# Binder mutations against ribosomal RNA large subunit methyltransferase E

The target is ribosomal RNA large subunit methyltransferase E from Thermoplasma.

Target sequence: MTGDRRDEYYWKAKKEQLRSRAAFKLEFLLDRYRVVRKGDAVIEIGSSPGGWTQVLNSLARKIISIDLQEMEEIAGVRFIRCDIFKETIFDDIDRALREEGIEKVDDVVSDAMAKVSGIPSRDHAVSYQIGQRVMEIAVRYLRNGGNVLLKQFQGDMTNDFIAIWRKNFSSYKISKPPASRGSSSEIYIMFFGFKAP

Starting minibinder sequence: DTEELFAILMKMFDIVDQFMPYAGDPEVQRLIKLLYQFMDKFRAYMKSKDPKEREKLYNEAMKLNKEFQKLAKKLSQ

Co-folded model of the target and the binder:
Amino acid sequence: MTGDRRDEYYWKAKKEQLRSRAAFKLEFLLDRYRVVRKGDAVIEIGSSPGGWTQVLNSLARKIISIDLQEMEEIAGVRFIRCDIFKETIFDDIDRALREEGIEKVDDVVSDAMAKVSGIPSRDHAVSYQIGQRVMEIAVRYLRNGGNVLLKQFQGDMTNDFIAIWRKNFSSYKISKPPASRGSSSEIYIMFFGFKAP
Amino acid sequence: DTEELFAILMKMFDIVDQFMPYAGDPEVQRLIKLLYQFMDKFRAYMKSKDPKEREKLYNEAMKLNKEFQKLAKKLSQ
């Protein structure tokens, strides 16, 4: 069996493994930090292939998920296929929230990243730009007291990123999960208690 | 401890990813099964507050990791 059947089984198994890996990372963060609570309304950025989405769906009352990539439909999840850097993202989120009867969300979470280049300074710069855009979305849609969780590849600009955005929140925490490769720069930044202007 | 088990799990995911092109092989499927069994024990470990239960779950997870590493080594030869 060397043809289409093996290719089909390979892609199905790989997709499920990626979802499970992502799901477990979020379960670990939620167990430790409780950044998302039962009954929350959540904007999720970088949702495909849906690993975080499934974990959040067991907890949240509503999820607005955003990704460039298609994701299998999940009951109770409102999906937006859009590039977060496009101007139209705000129109799309505004429409989704209006249709769901939500003025502001409780949390914004992001596992978004571009394809890892393997060049640490480049991967950091890209993750920094994604993080900036995630926070621009977050400060627009978070309720007073709301929280953020986002992934970043740590680098020279990480401290500046935190210094900029911590001013809008009551506190922050950083989690660096143990890595199988000792050189991983992956961190999770959490901001708690949004202070609406 | 929790960080130790997490690091082990991430390594197990990386190893399975190397064998994913061969996911149709029964031995690779067994490797994947051991990964998910480890995950289930680790989830239970994180949720438990009973020190005796936590120690039992930790030991079971470590046994699964030992079986996993033995099979992975065999498959690499």

All structures and effects described here are computed predictions, and none has been tested by experiment.

## Along the target's helical face

Q: What do L9->F and F13->L do in the binder's first helix?

A: The mutant ranks about level with the parent sequence, the best design so far, which is kept. Binder F9 still touches target F24 and adds K25. Binder L13 keeps target R21 but loses Q17 and S20, and nearby salt bridges rearrange. Gains and losses may cancel.

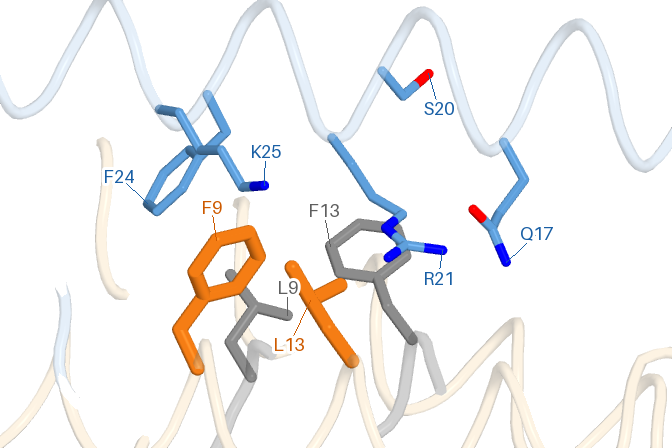
Binder L9->F and F13->L, with old side chains gray, new ones orange, and target Q17, S20, R21, F24 and K25 blue. Dashes in these pictures mark polar contacts in a single prediction; the text follows the consensus of the predictions, so the two can differ.

Q: How does M20->T in the first helix fare alongside R43->V in the second?

A: The pair is predicted to bind more weakly and is dropped. Binder T20 stays against target Y10, A13 and K14 and hydrogen-bonds to Q17, but offers less nonpolar surface. Uncharged binder V43 loses the salt bridge to target E27. Either change could be responsible.

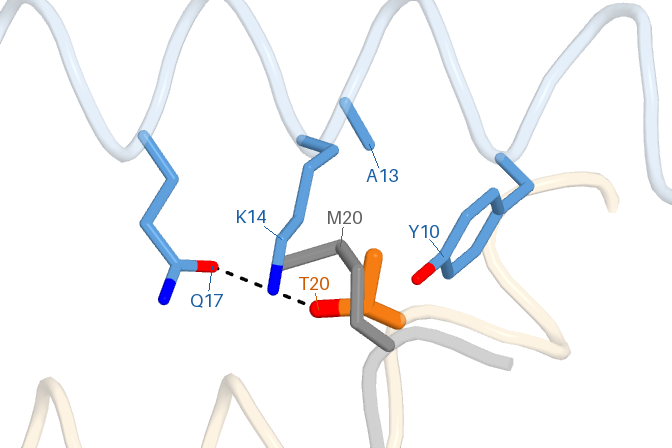
Binder M20->T beside target Y10, A13, K14 and Q17.

Q: What if F13->Y adds a hydroxyl to the binder's ring?

A: The ranking hardly moves, so F13 stays. Tyrosine preserves the contacts with target Q17 and R21 and hydrogen-bonds to S20. That bond may only repay the cost of taking the hydroxyl out of water.

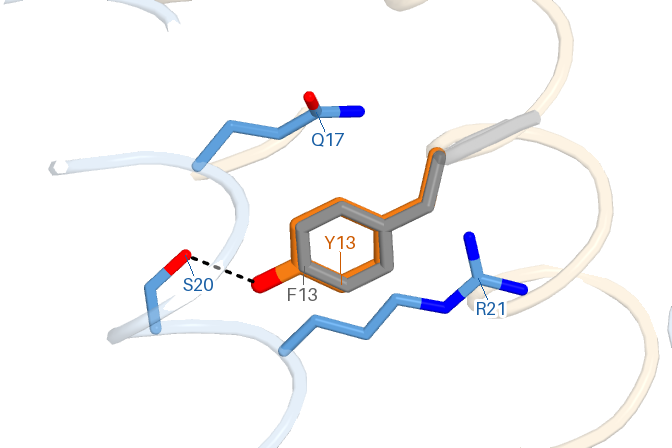
Binder F13->Y beside target Q17, S20 and R21.

## The binder's loop and the helices beside it

Q: What follows from A23->T in the binder's loop?

A: Predicted binding is about the same, and alanine is retained. It only grazes target Y10 and A13, whereas the larger threonine rests against target Y9. This contact seems to add little.

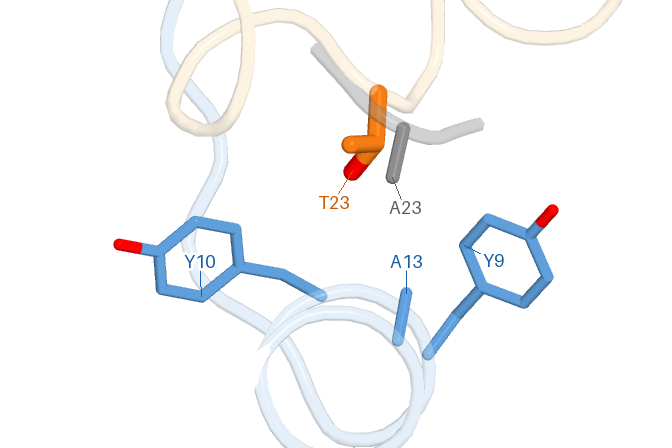
Binder A23->T near target Y9, Y10 and A13.

Q: And Y36->H, in the binder's second helix?

A: It comes out roughly even and is left aside. Tyrosine skims target E16, Q17 and S20, and histidine is similarly loose against Q17 and S20. A hydrogen bond appears between binder Q29 and target Y9, without evident benefit.

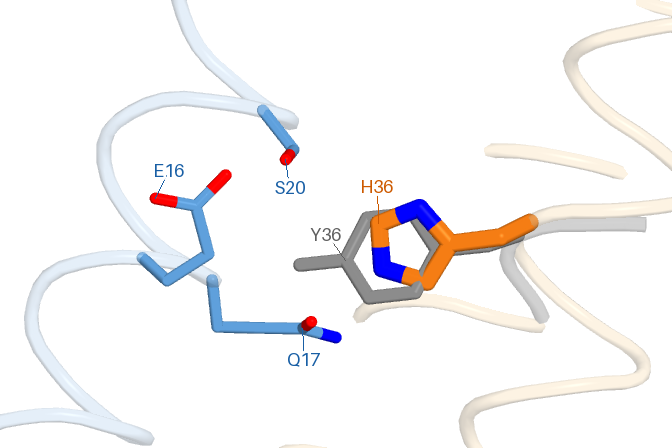
Binder Y36->H near target E16, Q17 and S20.

Q: What does M20->L do at the end of the first helix?

A: It is predicted to bind more tightly, and L20 joins the parent sequence. Both side chains nestle among target Y10, A13, K14 and Q17, so the contacts alone do not explain the gain. Branched leucine may fit more snugly, or give up less freedom on binding than flexible methionine.

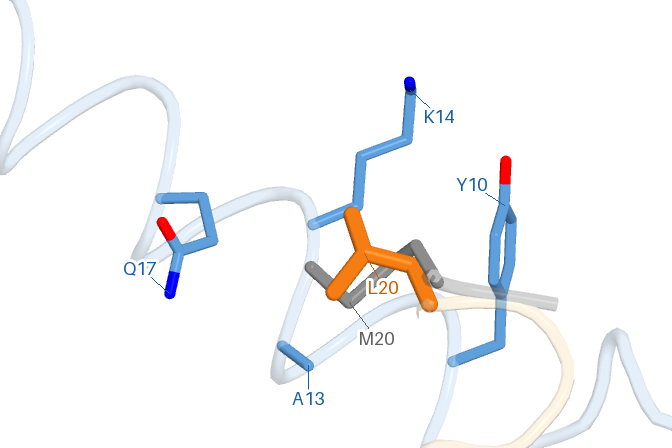
Binder M20->L among target Y10, A13, K14 and Q17.

Q: Suppose both ends of that helix change, with E3->M and L20->Y?

A: The mutant ranks far lower and is discarded. Binder M3 touches target F28 and P178 but cannot keep the salt bridge to R32. Binder Y20 holds only target K14, and neighboring binder P21 loses target Y10. The ring may be too bulky for leucine's niche, though the lost charge could matter as well.

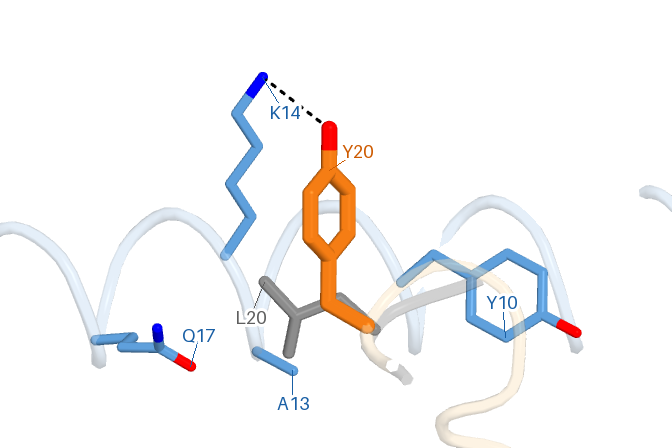
Binder L20->Y beside target Y10, A13, K14 and Q17.

## Around target S20 and F24

Q: Where do Q18->I and F42->M, one in each helix, leave the binder?

A: Near its previous rank, so neither is carried forward. Binder position 18 has no lasting contact with the target in either form. Binder M42 meets target F24 as phenylalanine does, although binder M46 loses target F28. An aromatic ring appears unnecessary at position 42.

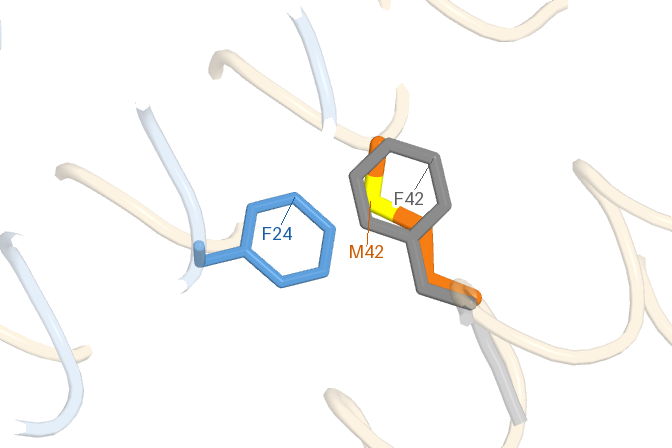
Binder F42->M next to target F24.

Q: What about L9->Y together with Y36->P?

A: This mutant comes out far behind and is rejected. In the parent sequence, L9 touches target F24, while Y36 now hydrogen-bonds to target Q17 and leans on S20. The mutant cannot be placed reliably on the target, so its contacts are unknown. Proline lacks a backbone amide hydrogen and may disrupt the second helix, but binder Y9 could also contribute.

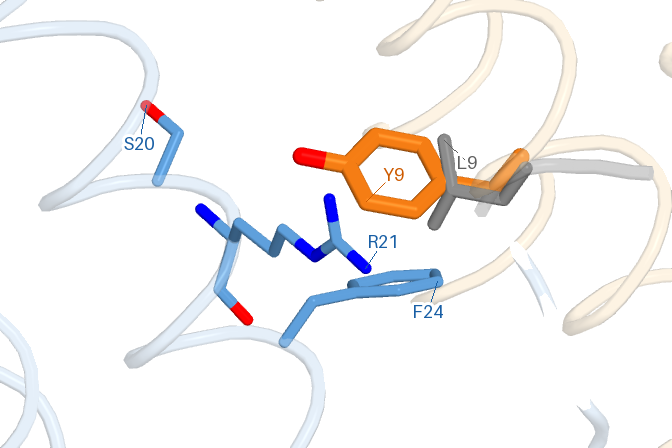
Binder L9->Y with target S20, R21 and F24.

Q: How does the second helix respond to Y36->F and F42->V?

A: The pair is predicted to stabilize the complex, and both enter the parent sequence. Binder F36 gives up the hydrogen bond to target Q17 but stays against S20, and the smaller binder V42 still reaches target F24. Shedding a hydroxyl or some bulk may ease the fit; neither mutation can take the credit alone.

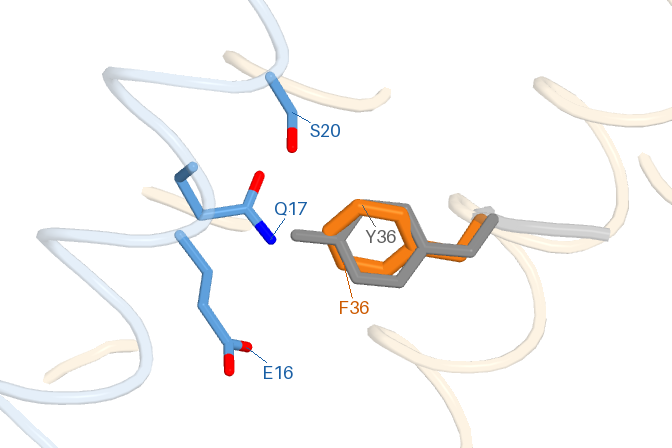
Binder Y36->F near target E16, Q17 and S20.

## Target F24 and its polar surroundings

Q: What happens when R43->E reverses a charge on the binder?

A: Binding is predicted to be much weaker, so R43 stays. Arginine forms a salt bridge with target E27, whereas glutamate puts a negative charge beside it. Contact with target F24 survives, but binder V16 and F36 lose target Q17 and S20, respectively. Trading attraction for repulsion is the likely cause.

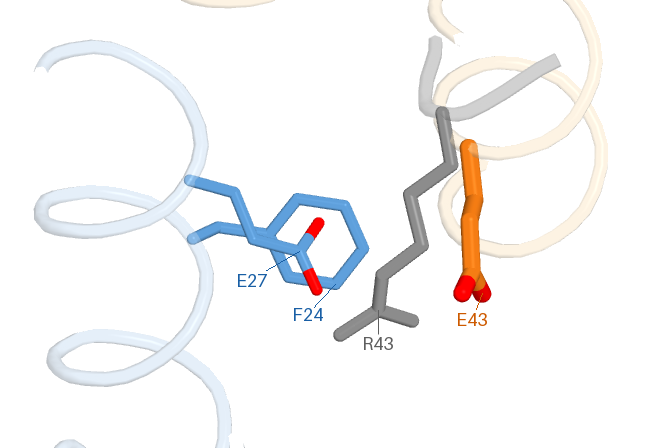
Binder R43->E beside target F24 and E27.

Q: What is the effect of E3->Q with M10->V in the first helix?

A: They are predicted to destabilize the complex greatly and are not kept. Neutral binder Q3 loses the salt bridge to target R32 and only brushes F28 and P178. Binder V10 touches target A179 in place of R21 and S180, and binder F6 loses target P177. Both mutants lacking E3 fare badly, which suggests its charge matters, but each carries another mutation.

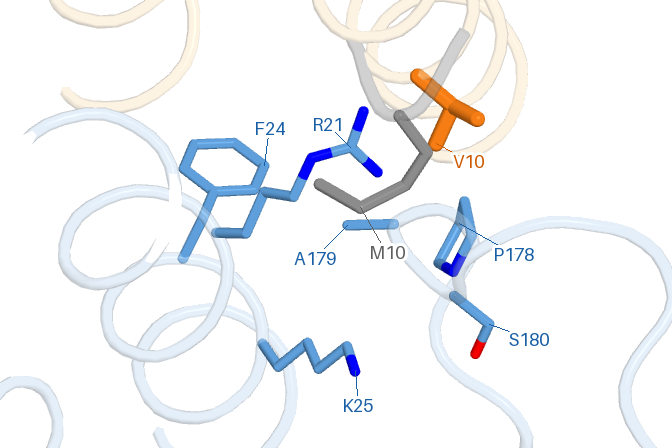
Binder M10->V with target R21, F24, K25, P178, A179 and S180.

Q: How does L9->Y fare when paired with M46->L in the second helix?

A: It ranks far lower, leaving the parent sequence unchanged. Binder Y9 touches target R21 as well as F24, while binder L46 leaves the target's F24 and F28 rings for D31. New salt bridges from binder D17 to target K14 and R181 do not rescue it. Losing methionine's fit against the rings may be costly, as may placing a hydroxyl at position 9.

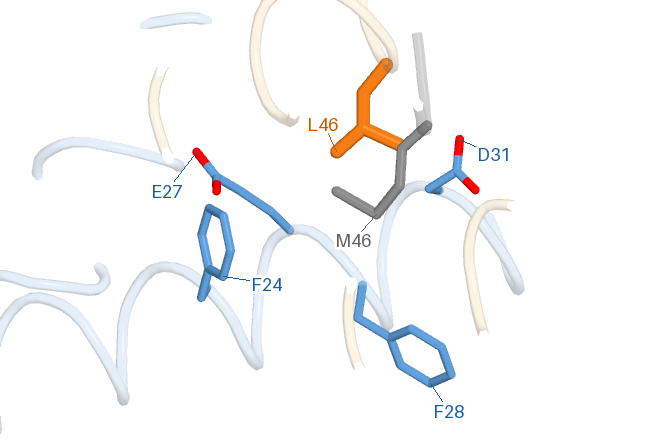
Binder M46->L near target F24, E27, F28 and D31.

Q: What if the binder takes V16->T and M46->R?

A: It falls far behind in the prediction, and both are dropped. Binder R46 forms salt bridges with target E27 and D31 but abandons F24 and F28. In the first helix, T16 scarcely reaches target Q17, which valine rests against, and T2 loses target F28. The new charge pairs apparently cannot make up for the lost packing.

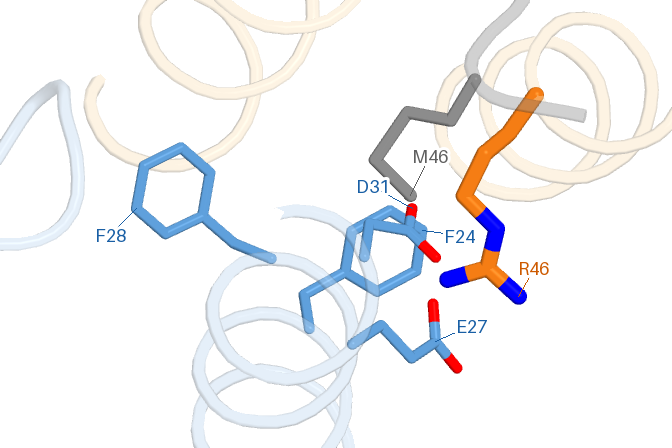
Binder M46->R near target F24, E27, F28 and D31.

Q: What comes of L35->Q and V42->A in the second helix?

A: The mutant comes out ahead and becomes the parent sequence. Binder Q35 hydrogen-bonds to target Q17, which leucine only grazes, and binder A42 still touches target F24. Binder M46 adds target E27 and D31, while binder R43 loses target F24. The amide pairing, the extra room or both may help.

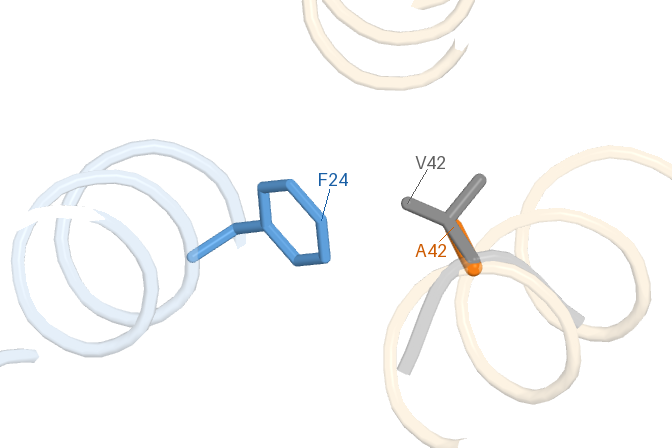
Binder V42->A next to target F24.

## The whole interface

That mutant is the best design overall and ranks far higher than the start, from which it differs by M20->L, L35->Q, Y36->F and F42->A.

Final sequence: DTEELFAILMKMFDIVDQFLPYAGDPEVQRLIKLQFQFMDKARAYMKSKDPKEREKLYNEAMKLNKEFQKLAKKLSQ

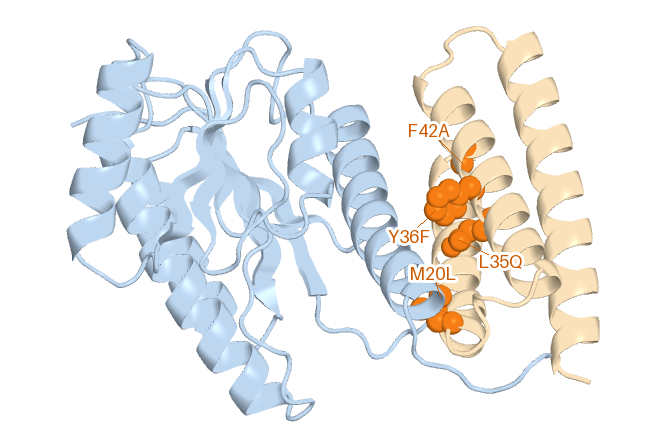
The final complex, with the target pale blue, the binder pale orange and side chains that differ from the start as orange spheres.

The predictions favor a nonpolar core around target F24 and F28, supplied by binder F6, L9, M39 and M46, with a small residue at position 42. Farther along, binder F13 covers target Q17, S20 and R21, and tyrosine serves about equally. Leucine is the preferred residue tried at binder position 20, against target Y10, A13, K14 and Q17. Binder Q35 and F36 are also favored, although they, like the small residues at 42, come out ahead only as parts of pairs.

Around this core, the modelled interface matches charges: binder R43 with target E27, binder E3 with target R32, binder D14 with target R21, and binder D17 with target K14. The clearest thing to avoid is a negative charge at binder position 43. With less certainty, since the mutations come in pairs, the predictions also disfavor replacing binder E3 or M46, tyrosine at 9 or 20, and proline at 36.